# Side-chain swaps in a minibinder against ribosomal protein uL23

A binder for this site on large ribosomal subunit protein uL23 faced a mixed chemical problem: aromatic and aliphatic side chains spread across helices, strands and loops, interspersed with acidic residues that are costly to strip of water. Every structure and outcome below was computed, so each effect on binding is a prediction, not a measurement.

Target sequence: MNQERVFKVLLGPHVSEKATVLAEKKGQFVFKVATDATKLEIKKAVEGLFNVKVENVSTVNVLGKTKRTARGLGKRNDWKKAIVSLQPGQDLDFSSSAE

Starting binder, 89 residues: SMERLIERFDELISLIFANPEIPTKEVERYMRKIAKLAEEEGVPLALILWILVYFTLYFARNGFGSKEKLKRVFRKIVEKFEKVKAANQ

A model of the two together, with the target as the first chain:
């Protein structure tokens, strides 16, 4: 995967109290990702940047909220949520290279 | 400069590994300062660094990884970003 695409796929963490608990306790990390990002692209981006092994990627399209404004209906941008699970018990740089 | 950003992030990684039970809210407050510094230095990596901080918390609390490994991962992310930025200039 192109390295430029990697930085375009991962838009940032989804920061919430629930997401924080999932990350620190269960190794399930919630990201905002590009709406055209595939599960495979997300998996490769996370593995390549952070040197971790991803067990599973789930995605949820989040519809922008519609709200009434003085000029009619306004809509916020849609975005995609990725829930990334790391393999249990993993360590960074898993391979033992010591001789 | 990148040096100052690297120093602040190294300090945060070390703090987390020295005290894995640090409240996540305290780490987030620290990370907001780092993110502000990154924006001021023109390094738009704050969002990816947030992700790395959450990985650091997870690994430190579960007894995995080391501060040296996390610092190395951070430096490689910066190197990859600089290569992408240079290729687009």
């Amino acid at each position: 995967m192109n390295q430029e695409r990697v930085f375009k796929v991962l838009l940032g963490p989804h920061v919430s109290e629930k997401a924080t608990v999932l990350a620190e306790k269960k190794g399930q990390f919630v990201f905002k990702v590009a709406t055209d990002a595939t599960k495979l692209e997300i998996k490769k981006a996370v593995e390549g940047l952070f040197n971790v092994k991803v067990e599973n990627v789930s995605t949820v399209n989040v519809l922008g909220k519609t709200k009434r404004t003085a000029r009619g209906l306004g809509k916020r941008n849609d975005w995609k949520k990725a829930i990334v699970s790391l393999q249990p018990g993993q360590d960074l740089d898993f391979s033992s290279s010591a001789e | 400069s990148m040096e100052r950003l690297i120093e602040r992030f190294d300090e945060l990684i070390s703090l987390i590994f020295a005290n894995p039970e640090i409240p996540t809210k305290e780490v987030e407050r620290y990370m907001r300062k780092i993110a502000k510094l990154a924006e001021e230095e023109g390094v738009p990596l704050a969002l990816i660094l947030w992700i790395l901080v959450y990985f650091t918390l997870y690994f430190a609390r579960n007894g995995f990884g080391s501060k040296e490994k996390l610092k190395r991962v951070f430096r490689k992310i910066v190197e990859k970003f600089e290569k992408v930025k240079a290729a687009n200039q």

The binder met the target mainly through helices 3 and 4. Each variant was made from, and compared with, the parent sequence, meaning the best design up to that point.

1. L52Y/K80D changed binder L52, which touched target F50, and binder K80, which lay against target F7 and hydrogen-bonded to the target's G48 backbone. The variant was inferior by the score and could not be placed reliably. Tyrosine may have crowded the interface, and aspartate cannot donate lysine's hydrogen bond.

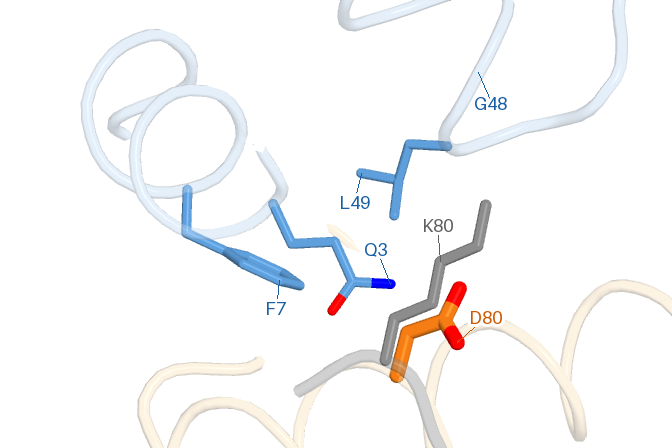
Binder swap K80D is shown near target Q3, F7, G48 and L49, with the old side chain gray, the new one orange and target residues blue. Only one of the repeated predictions is pictured each time, with dashes for its possible hydrogen bonds; the text follows the consensus of the predictions, so the two can differ.

2. F55W/R61Y altered helix 3, where F55 nestled among target F29, F31, V46, F50 and L86, and R61 formed a salt bridge with target E24. Much weaker binding was expected, and no dependable pose emerged. An oversized indole, a lost charge pair, or both could have been responsible.

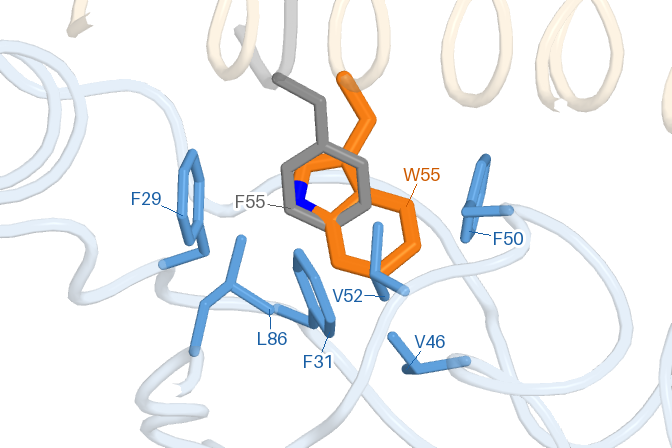
F55W is overlaid on the parent pose among target F29, F31, V46, F50 and L86.

3. L52T/N62T replaced the leucine against target F50 and an asparagine that grazed target E24. By the score it was far inferior, with an uncertain binding geometry. Threonine branches close to the backbone and suits helices poorly, so these swaps may have unsettled helix 3.

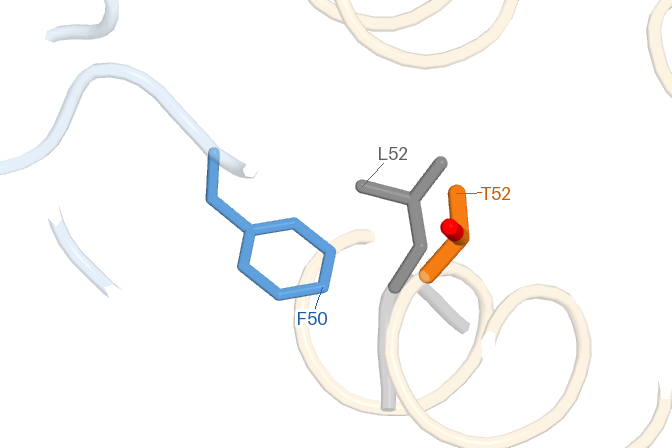
L52T is shown beside target F50.

4. Y54F/F64H changed a helix 3 tyrosine resting on target P13 and F29, and a loop phenylalanine on target G89. Predicted binding was about the same, and the parent sequence stayed. Binder F54 kept those partners and added target V15, while H64 only brushed the target. The tyrosine hydroxyl appeared dispensable.

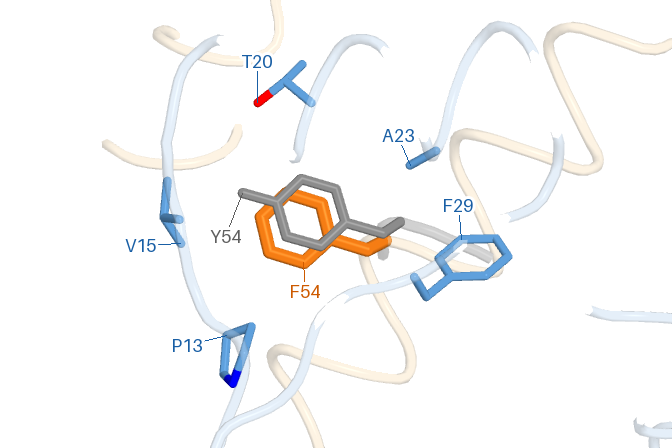
Y54F is shown with target P13, V15 and F29.

5. L70F/K76N altered helix 4, where L70 touched target L92 and K76 had no lasting partner. This variant was superior by the score and became the parent sequence. Neither new residue held a steady target contact. Binder F59 gained target L86, while binder R61 lost its packing against target E24 and binder N88 its hydrogen bond to target E4. These contacts did not explain the gain.

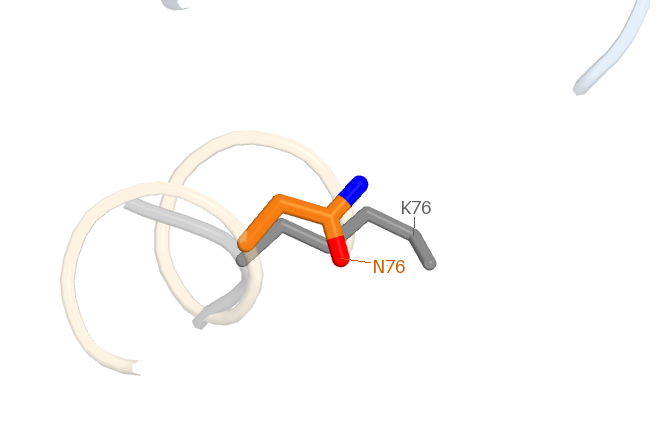
K76N is shown with no target residue close enough to draw.

6. L52A/Y54R replaced the helix 3 residues lying against target F50 and F29, respectively. It was expected to be a far weaker binder and had no reliable pose. Shrinking a leucine and putting a charge beside an aromatic surface could each have undermined nonpolar packing.

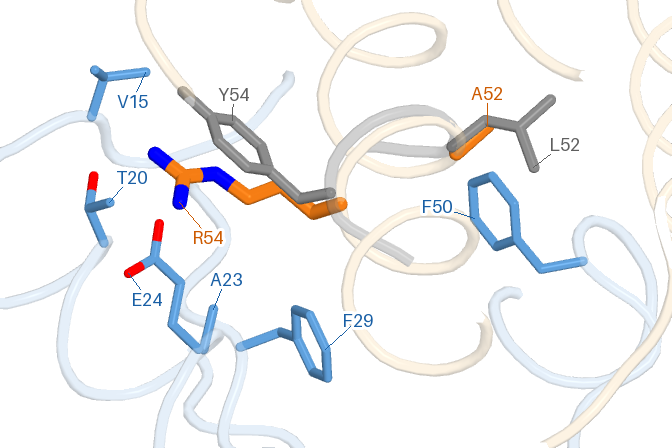
Y54R and L52A are overlaid on the parent pose near target V15, E24, F29 and F50.

7. F55I/V73T exchanged the ring seated among target F29, F31 and their neighbors, along with a helix 4 valine touching target F50. The result was far inferior by the score, and its placement was unresolved. Isoleucine probably filled the ring's space poorly, while threonine brought a hydroxyl to a greasy contact.

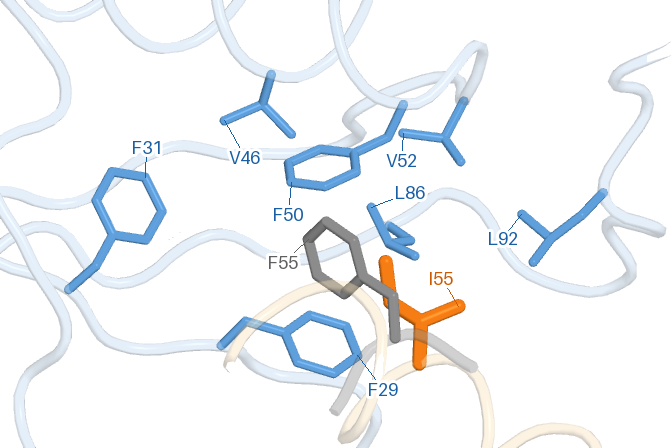
F55I is shown among target F29, F31, V46, F50 and L86.

8. I51M/F81I changed a helix 3 isoleucine contacting target G12, P13, F31 and F50, and a helix 4 phenylalanine on target F7. Weaker binding was predicted. Binder M51 no longer touched target G12, and I81 still met target F7, although binder L45 lost that contact. Both replacements were nonpolar, suggesting that shape mattered as well as greasiness.

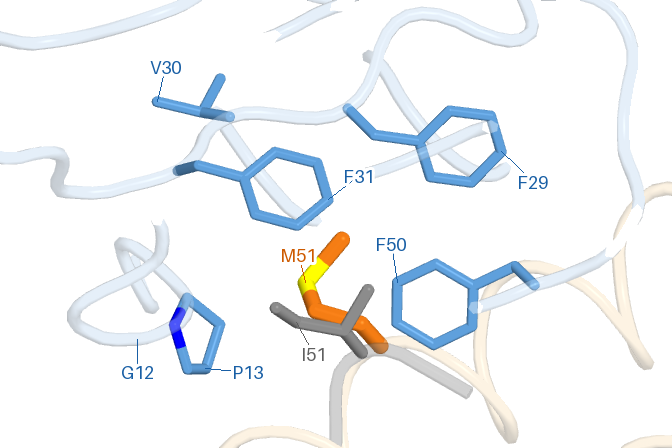
I51M is shown with target G12, P13, F31 and F50.

9. I48E/F81V replaced a helix 3 isoleucine against target F7, L49 and F50, plus the binder ring on target F7. This variant was far inferior by the score and lacked a trustworthy pose. Burying a carboxylate among nonpolar groups was a likely cost, though the smaller valine may have contributed.

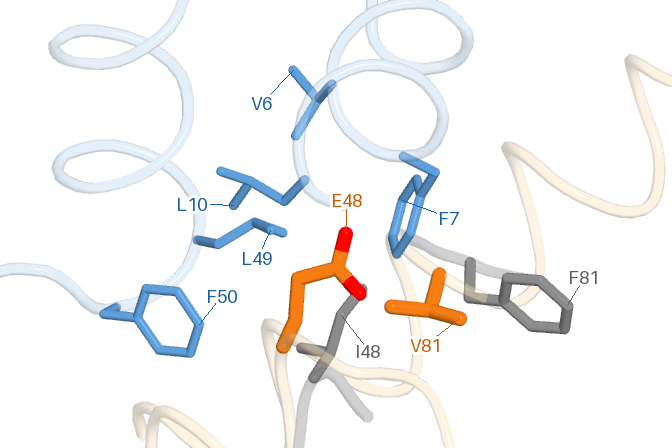
I48E and F81V are overlaid on the parent pose near target F7, L10, L49 and F50.

10. K80L alone replaced the lysine that lay along target Q3 and F7 and hydrogen-bonded to the target's G48 backbone. It was expected to be a weaker binder. Leucine preserved the packing but not the hydrogen bond, implying that lysine's amino group did useful work.

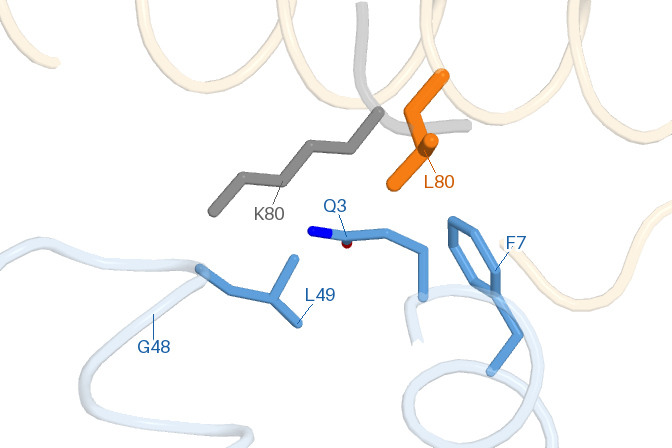
K80L is shown with target Q3, F7, G48 and L49.

11. Y54A/V73A trimmed the side chains touching target F29 and F50, respectively. By the score, the variant was far inferior. The binder shifted: its A54 still reached target F29, but its A73 met target F94 instead, and its I51 lost target P13. The larger side chains had probably helped seat the helices.

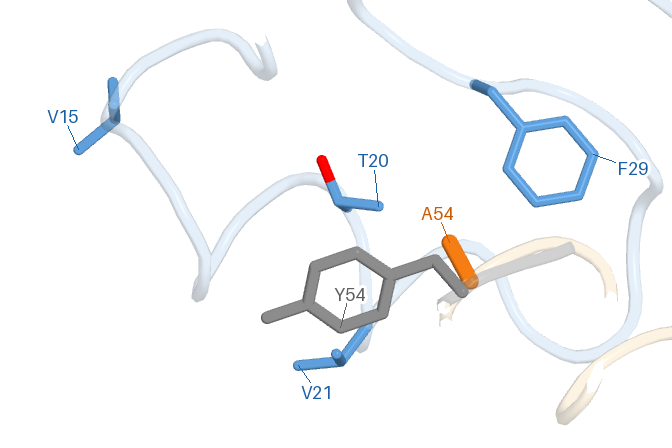
Y54A is shown near target V15, T20, V21 and F29.

12. F64L/K83E changed the loop residue on target G89 and a helix 4 lysine without a steady partner. Stronger binding was expected, and both swaps entered the parent sequence. Binder L64 kept target G89. Elsewhere, binder E28, I48 and W50 gained target T20, L10 and V15, respectively, while binder L45 and L47 lost target F7 and L11. A subtle reseating may have helped, but neither swap could be credited alone.

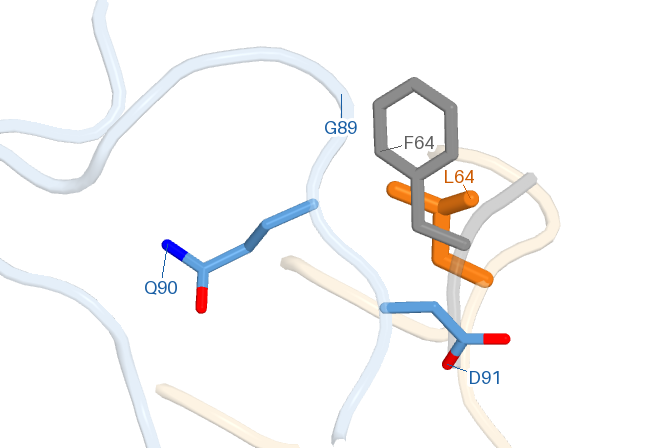
F64L is shown beside target G89, Q90 and D91.

13. V43E replaced a helix 3 valine that made no persistent target contact. The variant was superior by the score and was carried forward. Glutamate also found no steady partner, and binder F55 lost a contact with target V52, so the interface offered no explanation. Glutamate may simply have suited the helix or solvent better.

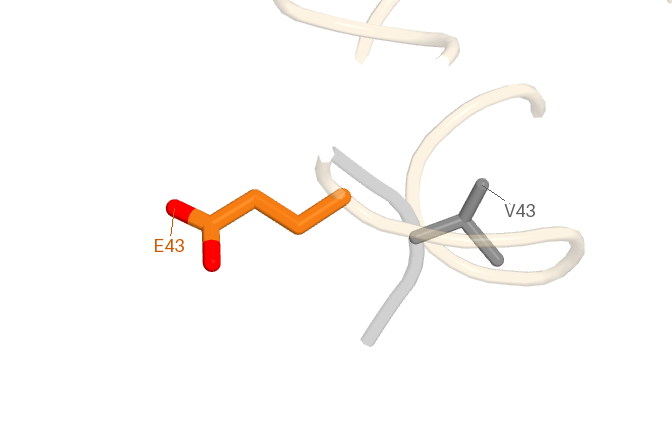
V43E is shown with no target residue within drawing range.

14. I48M/N76V changed the isoleucine against target F7, L10, L49 and F50, and an asparagine skimming target N51 and F94. The score was essentially level, so the parent sequence was retained. Binder M48 kept the same partners, while V76 had no steady ones. Position 48 seemed to accommodate another sizable nonpolar chain.

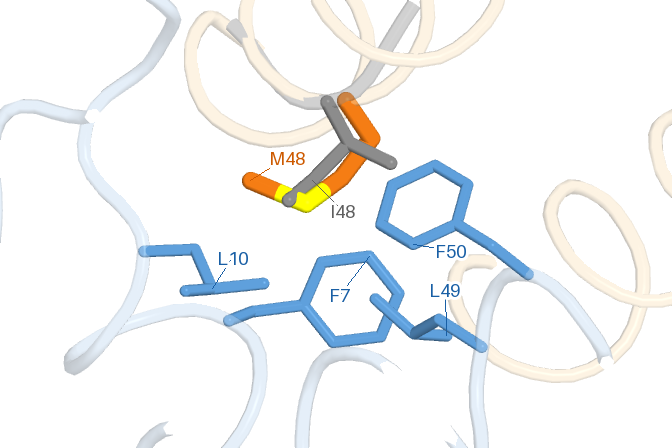
I48M is shown among target F7, L10, L49 and F50.

15. F55D/F81I replaced the ring enclosed by target F29, F31, V46, F50 and L86, and the ring on target F7. A far weaker binder was predicted, with no credible placement. F81I had accompanied a milder setback in variant 8, making a charge in the nonpolar pocket the likelier main cause.

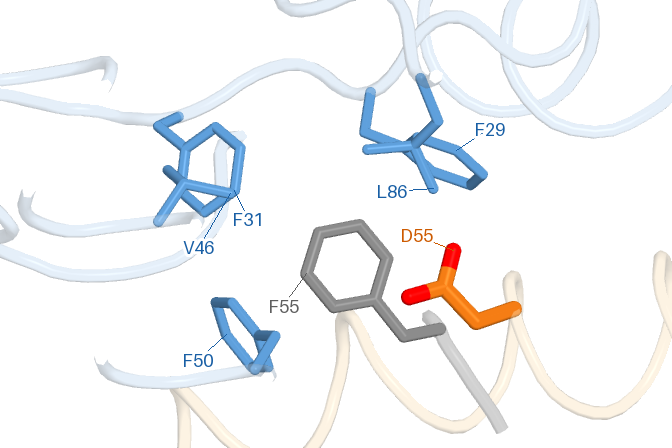
F55D is shown among target F29, F31, V46, F50 and L86.

16. L47Y swapped a helix 3 leucine lying on target L11 and G12. Expected binding was roughly unchanged, and the swap was not adopted. Tyrosine kept only target L11, and binder Y58 lost target L86. This position probably had room for a larger group without rewarding it.

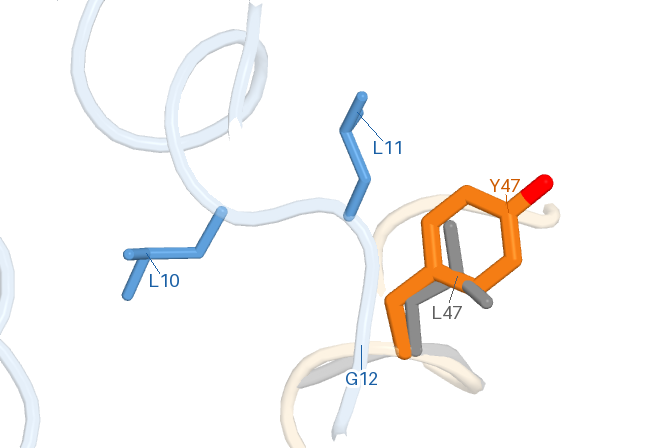
L47Y is shown beside target L10, L11 and G12.

17. L52Y/F81M changed the residues resting on target F50 and F7, respectively. It was far inferior by the score. Both replacements kept those partners, but binder Y54 lost target P13. As in variant 1, tyrosine may have fitted poorly at position 52, though losing the F81 ring could also have mattered.

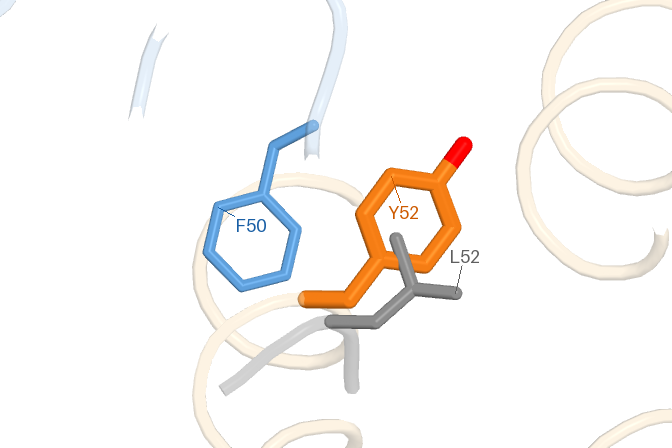
L52Y is shown beside target F50.

18. I51L/F70W altered the isoleucine on target G12, P13, F31 and F50, and the phenylalanine that by then touched target L92. The variant was expected to bind more weakly. Binder L51 added target L10, while binder W70 traded target L92 for V52. Altered branching or the bulkier ring may have spoiled the fit despite the added contact.

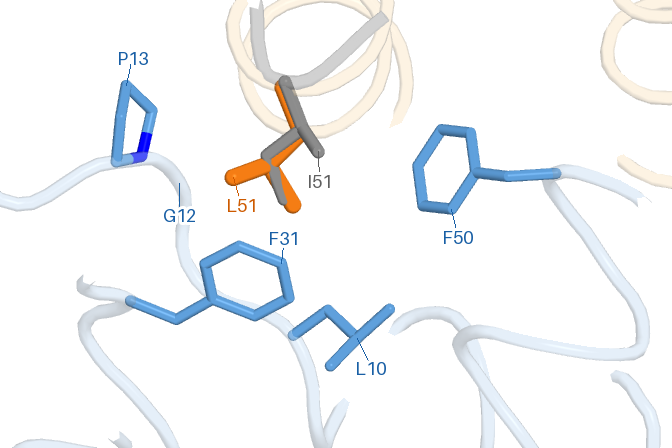
I51L is shown with target L10, G12, P13, F31 and F50.

The best design was variant 13, carrying V43E/F64L/L70F/K76N/K83E. It was far superior to the start by the score, and its interface was predicted with confidence.

Final sequence: SMERLIERFDELISLIFANPEIPTKEVERYMRKIAKLAEEEGEPLALILWILVYFTLYFARNGLGSKEKFKRVFRNIVEKFEEVKAANQ

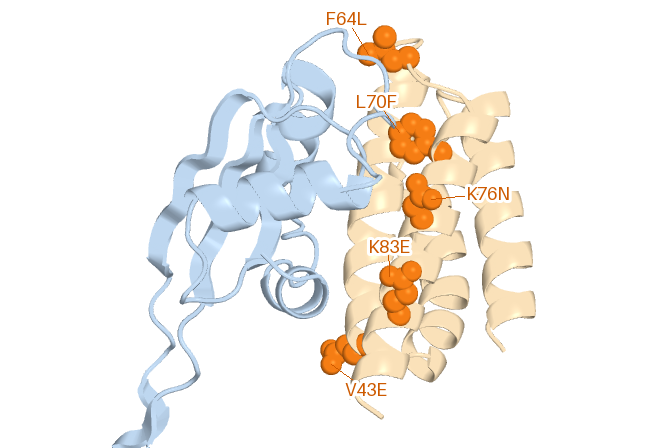
The final complex is shown with the target pale blue, the binder pale orange and side chains differing from the start as orange spheres.

For this target, the predictions favored a closely fitted nonpolar face on binder helix 3: phenylalanine at 55 in the pocket around target F29, F31 and F50, isoleucine at 51, leucine at 52, an aromatic ring at 54, and isoleucine or methionine at 48. On helix 4 they favored valine at 73 against target F50, phenylalanine at 81 against target F7, and lysine at 80 to hydrogen-bond with the target's G48 backbone. Of these preferences, only the lysine was tested alone; the rest were inferred from paired swaps.

Predicted gains came from swaps at the rim or away from the interface. Within the core, the predictions argued against adding charge, shrinking side chains or forcing in larger rings.